The target was a nucleotidyltransferase from Chitinophagaceae, or possibly one domain of it, and the binder was a 65-residue minibinder.

Target sequence: MDIEHPEFLNFLRCAKENKLRYLCIGGYAVNYYGFHRMTEDLDVWIAPTNQNKDCFFNTMLCMGYTESEFEDIKKEDFTTYFMCSLGGRPNVIDVLTILHHSLNFDEAEKNMTIHSLNNSIELKMVSYELLKETKLSSHRPKDLWDISQLEKLRNNR

Starting binder: NDDDENARLRVFSKEDIAAAKKLKEKIMKKVDSLDGEEAQKYMDKAEKEINKSDKLYRLMKLFWA

Structure prediction before any mutation:
Amino acid sequence: MDIEHPEFLNFLRCAKENKLRYLCIGGYAVNYYGFHRMTEDLDVWIAPTNQNKDCFFNTMLCMGYTESEFEDIKKEDFTTYFMCSLGGRPNVIDVLTILHHSLNFDEAEKNMTIHSLNNSIELKMVSYELLKETKLSSHRPKDLWDISQLEKLRNNR
Amino acid sequence: NDDDENARLRVFSKEDIAAAKKLKEKIMKKVDSLDGEEAQKYMDKAEKEINKSDKLYRLMKLFWA
Repeated sequence: MDIEHPEFLNFLRCAKENKLRYLCIGGYAVNYYGFHRMTEDLDVWIAPTNQNKDCFFNTMLCMGYTESEFEDIKKEDFTTYFMCSLGGRPNVIDVLTILHHSLNFDEAEKNMTIHSLNNSIELKMVSYELLKETKLSSHRPKDLWDISQLEKLRNNR
Repeated sequence: NDDDENARLRVFSKEDIAAAKKLKEKIMKKVDSLDGEEAQKYMDKAEKEINKSDKLYRLMKLFWA
């Protein structure tokens, strides 16, 4: 798992310093729970509030972005669907506010998993149970296969 | 450059988000109508087409995250 890429570590450090509310989702969350698959991007669900929008902009400033680079998104309403990408290929950070209309960020955050990385950097991610719920409800065969593999690992304990 | 896959910040428009959501719904309806092996084959083909556009890939990936 290449979560230790400099740009990802920079985001995680800055997110902690600026109190950004976020949960890692997608391939890095799957890899944490024991199923190895190729993933290049860090996928991040952030709390859909305009207070968290301010934390997100402070995180971007900490990462080295200038205000002129994100001036156009200052007016966006983070309580609605918002999506952006930070950084260029091959190591992109994808950010969204609303994962599914039926999922509540505050409930997911209460049950989050925190993984400590090198030098006290934290990776906050969705719980295994939430990951399983979202993948089962997608009905996508790849997602169903991912859960089948994770369940085998957990049952062989 | 809004479509530059190497830009430091790319913001996705409401129109592109809506189009990707509609595409996801279309794909999932097809997948639900197929047997597991045929569903996976269809999904592999759809993902190959999605991957031709970095913008579409990122929109669709997050809808399935």

The site included an exposed target strand from Met83 to Ser85, nearby hydrophobic residues such as Phe70 and Ile73, an acidic cluster of Asp41, Asp43 and Asp94, and loops bearing Arg89 and Arg140. The starting binder paired a short strand with the target's, set its third helix against the acidic cluster, and reached Arg140 with its second and third helices. All structures and binding outcomes here are computed predictions, not measurements. Each variant was built on the running best, initially the starting binder, and compared with it.

Arg8→Gln + Phe12→Asn + Leu59→Tyr was predicted to bind far worse. Binder Arg8 had formed a salt bridge with target Glu69, while Phe12 and Leu59 had both rested against target Met83. The variant could not be placed reliably, so its contacts are unknown. Losing the charge pair or disturbing the hydrophobic cover of Met83 may have been responsible.

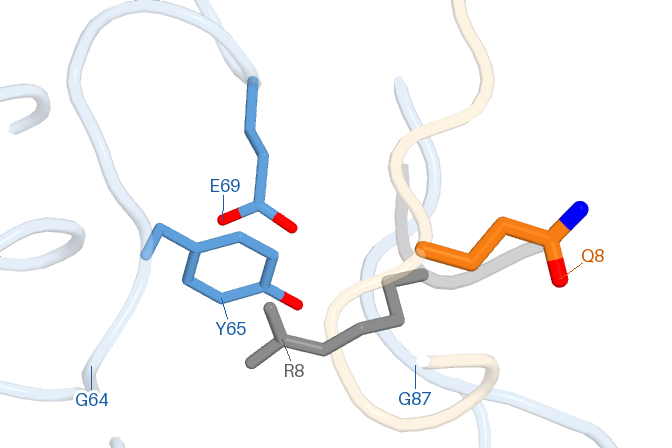
Arg8→Gln near target Tyr65, Glu69 and Gly87, with the old side chain in gray, the new one in orange and target residues in blue. Throughout, dashed lines are the polar contacts of just the one model drawn; the text follows the consensus of the predictions, so the two can differ.

Glu5→Asp + Met28→Tyr + Ala65→Lys left predicted affinity about the same. In the first helix, Tyr28 lay against target Ser138, His139 and Arg140 and hydrogen-bonded to the Ser138 backbone, where methionine had only grazed the surface. However, the shorter Asp5 lost the salt bridge to target Arg89, and Lys65 gave up alanine's contact with target Ile25. Gains and losses may have cancelled.

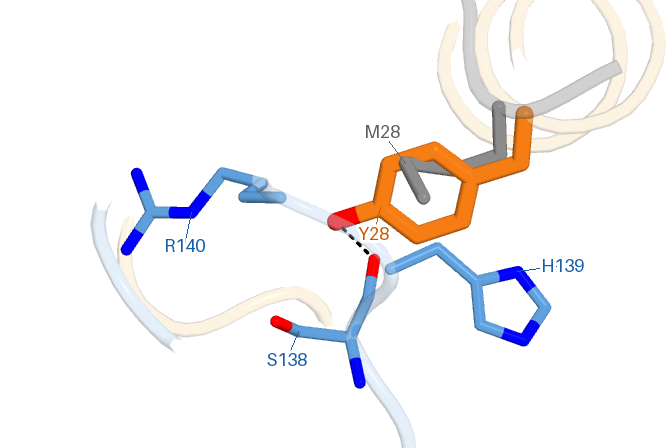
Met28→Tyr beside target Ser138, His139 and Arg140.

Glu5→Ala + Phe12→Lys + Lys61→Glu was a poorer predicted binder. Lys61, in the third helix, had formed salt bridges with the target's acidic cluster. Glutamate paired with target Arg140 and Lys142 instead, plausibly repelled by the aspartates. Lys12 kept the backbone hydrogen bond to target Met83 but lost the ring's contacts with Cys84 and Ser85, and Ala5 let go of target Arg89.

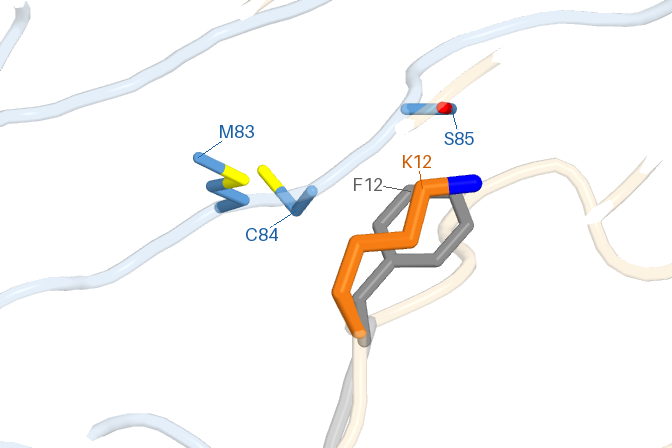
Phe12→Lys along target Met83, Cys84 and Ser85.

With Glu5→Pro + Asn6→Asp + Trp64→Phe, predicted binding was essentially unchanged. In the binder's N-terminal loop, Asp6 took over the salt bridge to target Arg89, while Pro5 touched that residue and made a backbone hydrogen bond with it. Phe64 leaned on target Arg140 as tryptophan had. The variant largely traded like for like.

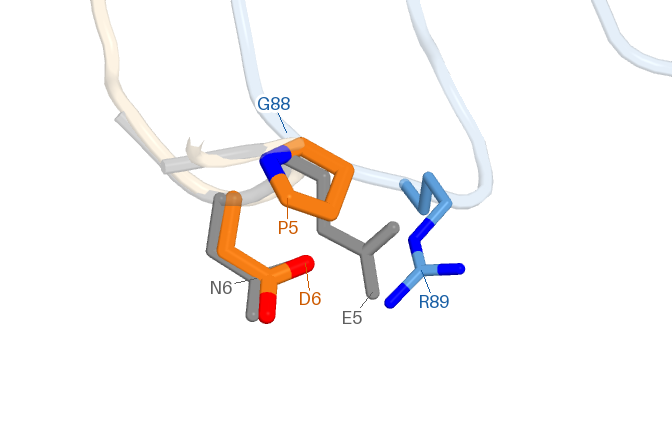
Glu5→Pro and Asn6→Asp next to target Gly88 and Arg89.

Glu5→Asn + Leu59→Trp + Leu62→Ile was expected to be a much weaker binder. Asn5 made no lasting contact with the target. In the third helix, Trp59 still met target Met83, and Ile62 kept most of leucine's neighbours but lost target Asp43. These small differences do not explain so large a drop, though a bulky tryptophan or a β-branched isoleucine might have strained the helix's fit.

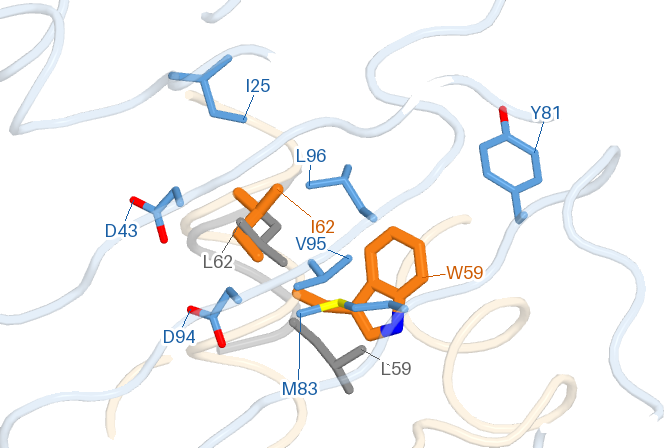
Leu62→Ile and Leu59→Trp near target Asp43, Met83, Asp94 and Leu96.

Predicted affinity was far lower for Arg10→Ile + Arg58→Asn + Phe63→Thr, and no trustworthy binding geometry emerged. Binder Arg10 had paired with target Ser85 through the backbone, Arg58 had formed salt bridges with target Asp41 and Asp94, and Phe63 had been out of regular contact. Removing a positive charge from the acidic cluster is a plausible cause, but it was not tested alone.

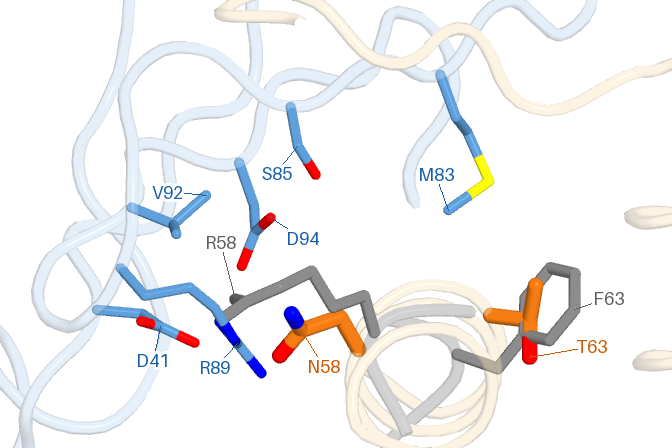
Arg58→Asn and Phe63→Thr, with target Asp41, Met83, Val92 and Asp94.

Arg8→Pro + Leu62→Met was predicted to bind better and became the running best. Pro8 gave up the salt bridge to target Glu69 but kept the backbone hydrogen bonds to Tyr65 and Gly87, so that charge pair appeared dispensable. Proline may have stiffened the loop leading into the binder's strand. The flexible Met62 retained leucine's contacts and also reached target Val95. Either change could have supplied the gain.

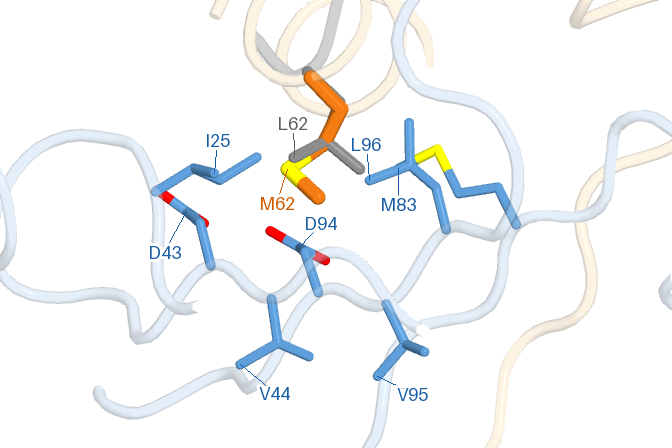
Leu62→Met among target Asp43, Met83, Asp94, Val95 and Leu96.

Glu5→Pro + Asn6→Asp + Lys24→His was expected to help, and all three changes were carried forward. In the running best, Glu5 touched target Arg89 without a salt bridge. Pro5 kept that contact and Asp6 supplied the charge pair. Position 24, in the first helix, stayed clear of the target with either side chain. The same loop changes had been part of a neutral variant earlier, so the new background or an indirect effect of His24 may have mattered.

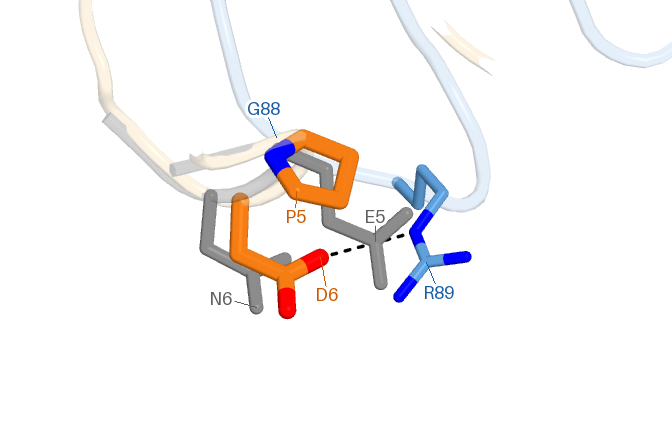
Glu5→Pro and Asn6→Asp at the target loop holding Gly88 and Arg89.

Ala7→Thr + Lys21→Trp + Met43→Glu gave a weaker predicted binder. Thr7, like alanine, only skimmed target Gly87 and Gly88, and Trp21 added target His100 to an existing contact with Tyr81. In the second helix, Glu43 lost methionine's contact with target His139 and formed no salt bridge with Arg140, suggesting that a nonpolar side chain suited this spot better. Binder Val11 and Ile17 also came away from target Phe82.

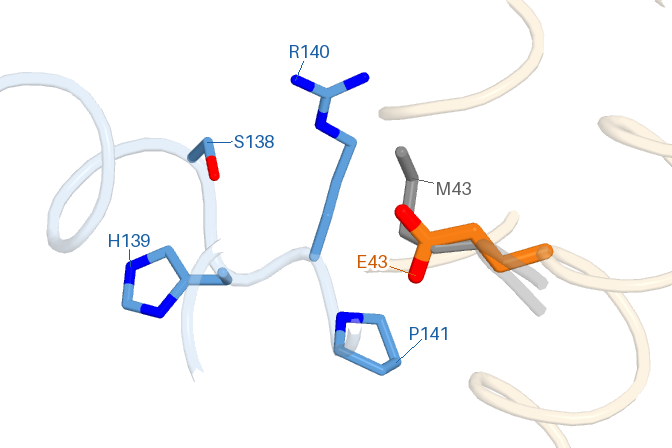
Met43→Glu facing target Ser138, His139, Arg140 and Pro141.

Predicted affinity was higher with Gln40→Tyr + Asp44→Leu + Trp64→Phe, which became the new running best. Tyr40 and Leu44, a turn apart on the second helix, both settled against target Pro141, whereas Gln40 had touched Leu144 and Asp44 had hardly reached the proline. Its nonpolar ring probably favored these more hydrophobic partners. Phe64 added target Ser138 to its contact with Arg140, and binder His24 and Phe63 now met target His100.

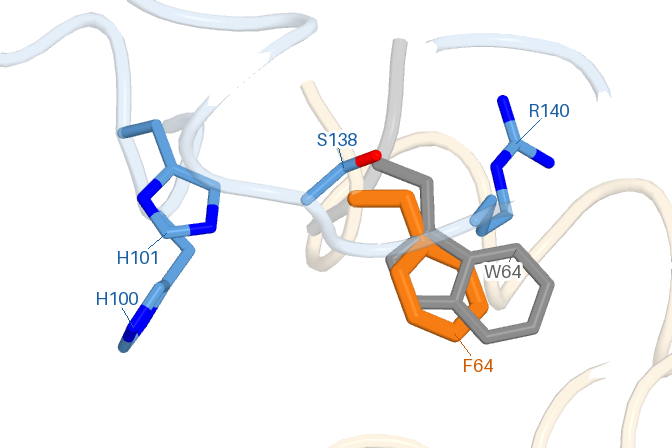
Trp64→Phe near target His100, His101, Ser138 and Arg140.

Phe12→Trp + Met62→Arg was expected to hurt binding badly. Trp12 preserved phenylalanine's contacts and added a hydrogen bond to target Ser85. Met62 had by now nestled among target Tyr81, Phe82, Met83 and Leu96. Arginine lost Phe82, Leu96 and a backbone hydrogen bond to His100, while gaining a bond to the Ile98 backbone. A charge in this hydrophobic patch seems the likelier cause, although the larger ring at position 12 cannot be excluded.

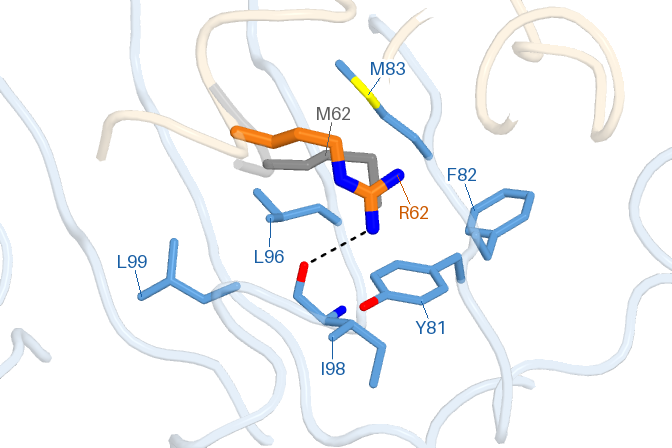
Met62→Arg amid target Tyr81, Phe82, Met83, Leu96 and Ile98.

Lys61→Arg + Ala65→Ile was also a far poorer predicted binder. Arg61 kept the salt bridges to the acidic cluster. At the binder's C-terminus, Ala65 had touched target Leu99 and hydrogen-bonded through its backbone to Ser102. Isoleucine lay against target Ile25 and Asp43 instead and bonded to His101, while binder Met62 lost its backbone bond to target His100. Extra bulk at either position may have displaced the end of the helix.

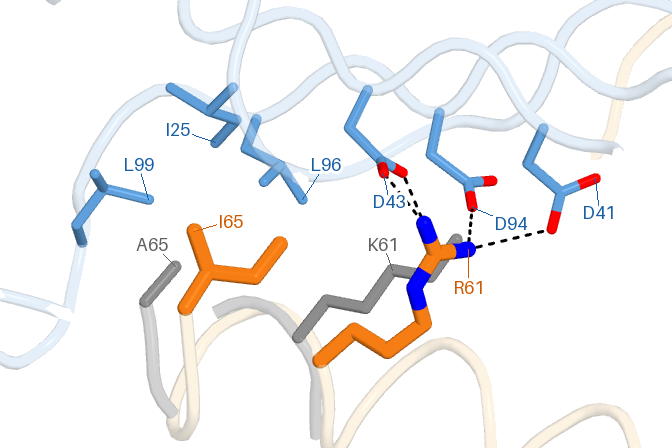
Ala65→Ile and Lys61→Arg near target Ile25, Asp41, Asp43, Asp94 and Leu99.

Asp6→Glu + Lys21→Gln + Lys61→Asp lowered predicted affinity. Glu6 and Gln21 preserved the contacts with target Arg89 and Tyr81, respectively. Asp61 lost lysine's salt bridges and put a negative charge close to target Asp43, and binder Ala65 lost its bonds to target Ser102. As with glutamate at position 61, a new salt bridge to target Arg140 apparently did not compensate.

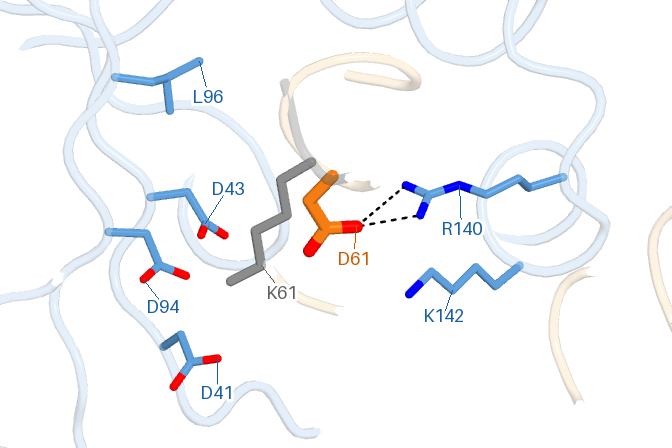
Lys61→Asp with target Asp41, Asp43, Asp94, Arg140 and Lys142.

The variant Phe63→Tyr + Phe64→Glu + Ala65→His was predicted to bind much worse. Tyr63 stayed on target His100 but lost Tyr81. Glu64 lost target Ser138 and touched Arg140 without forming a salt bridge. His65 left target Leu99 and Ser102 and made only glancing contacts elsewhere. Together the changes seem to have loosened the binder's C-terminal end.

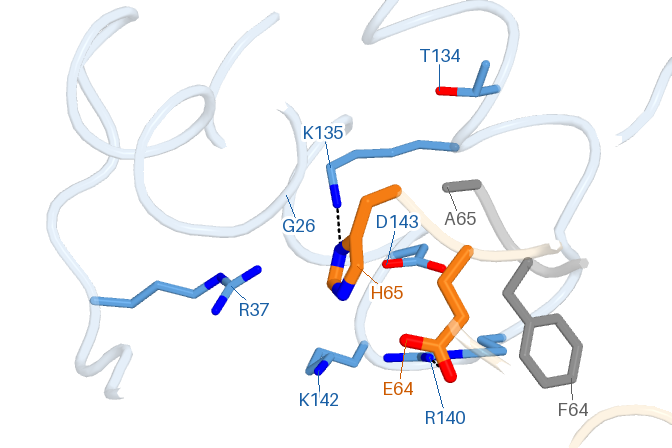
Ala65→His and Phe64→Glu, with the old binder laid onto the new pose, near target Thr134, Lys135, Arg140 and Asp143.

Asp2→Glu + Lys29→Ala + Met62→Leu made no clear difference to predicted binding. Positions 2 and 29 did not engage the target before or after. Leu62 lost target Tyr81 and Phe82 but kept Met83, Leu96 and a backbone hydrogen bond to His100. Leucine thus appeared to serve about as well as methionine in this background, and the running best was retained.

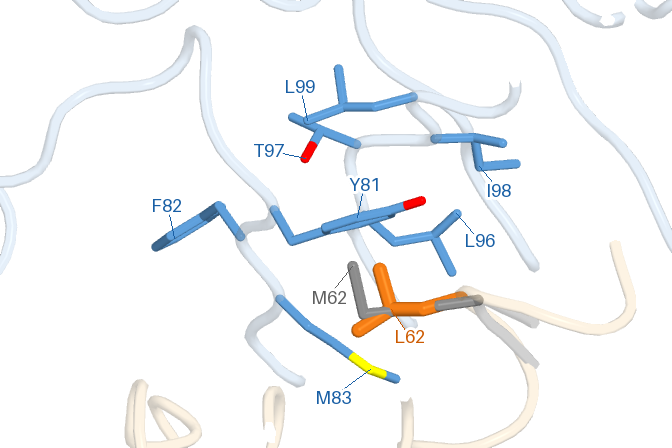
Met62→Leu beside target Tyr81, Phe82, Met83 and Leu96.

Tyr40→Asn + Phe64→Tyr was expected to be a weaker binder. The small, polar Asn40 scarcely reached target Pro141, and Tyr64 kept target Arg140 but lost Ser138. Binder His24 and Phe63 also drew away from target His100. Reduced cover of the proline, a poorly accommodated hydroxyl at position 64, or both could account for the result.

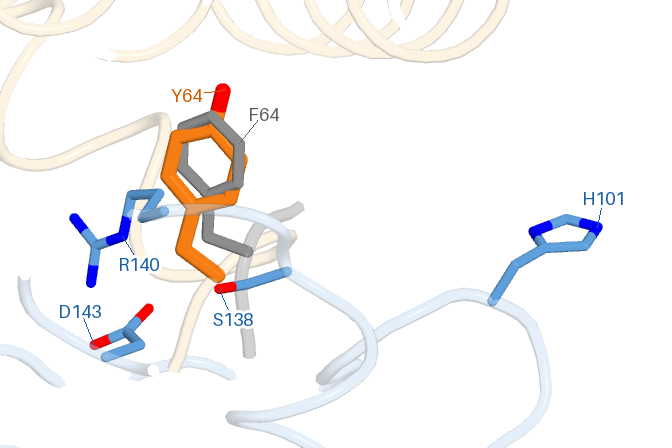
Phe64→Tyr near target His101, Ser138, Arg140 and Asp143.

Leu9→His + Tyr40→Val + Leu44→Phe was predicted to bind worse. In the binder's strand, Leu9 had rested against target Met60, Phe70 and Cys84. Histidine left this hydrophobic group, touching target Leu86 and hydrogen-bonding to Asp72 and the Glu69 backbone. Phe44 stayed on target Pro141, but Val40 no longer reached it. The new polar bonds probably did not repay the lost nonpolar contact.

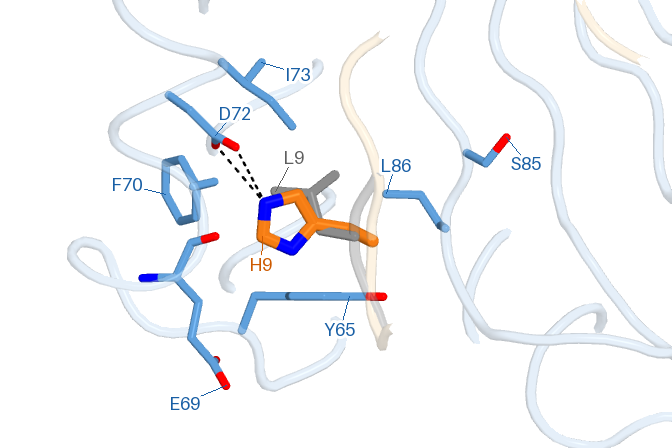
Leu9→His near target Glu69, Phe70, Asp72 and Leu86.

The best design overall carried Glu5→Pro + Asn6→Asp + Arg8→Pro + Lys24→His + Gln40→Tyr + Asp44→Leu + Leu62→Met + Trp64→Phe. It was predicted to bind far better than the starting binder, with a confidently modelled interface.

Final binder: NDDDPDAPLRVFSKEDIAAAKKLHEKIMKKVDSLDGEEAYKYMLKAEKEINKSDKLYRLMKMFFA

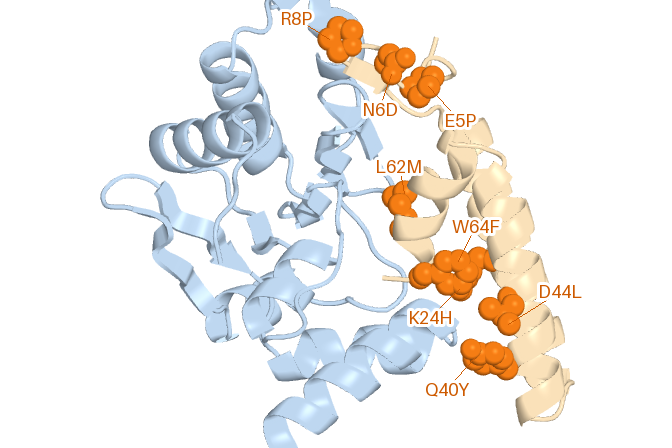
The whole final complex, with the target in pale blue, the binder in pale orange and side chains that differ from the start as orange spheres.

Because changes were always made in groups, the preferences at single positions are inferences. The predictions favored a binder strand paired with target Met83 to Ser85, with hydrophobic Leu9, Val11 and Phe12 covering the adjacent surface. Ahead of it they favored prolines at positions 5 and 8 and an acidic residue at 6 for target Arg89. On the second helix, Tyr40, Met43 and Leu44 gave target Pro141 large, mainly nonpolar partners. On the third, they favored positive Arg58 and Lys61 against the acidic cluster, methionine or leucine at 62 against target Met83 and Leu96, phenylalanines at 63 and 64, and a small residue at 65 once that end lay against target Ser102.

The predictions argued against acidic residues at binder positions 43, 61 and 64, arginine at 62, polar replacements for Leu9 or Phe12, small side chains at 40, large aromatics at 59, and bulk at the settled C-terminus. New hydrogen bonds or salt bridges generally did not raise predicted affinity when they came at the cost of hydrophobic contact or of the pairing with the target's aspartates.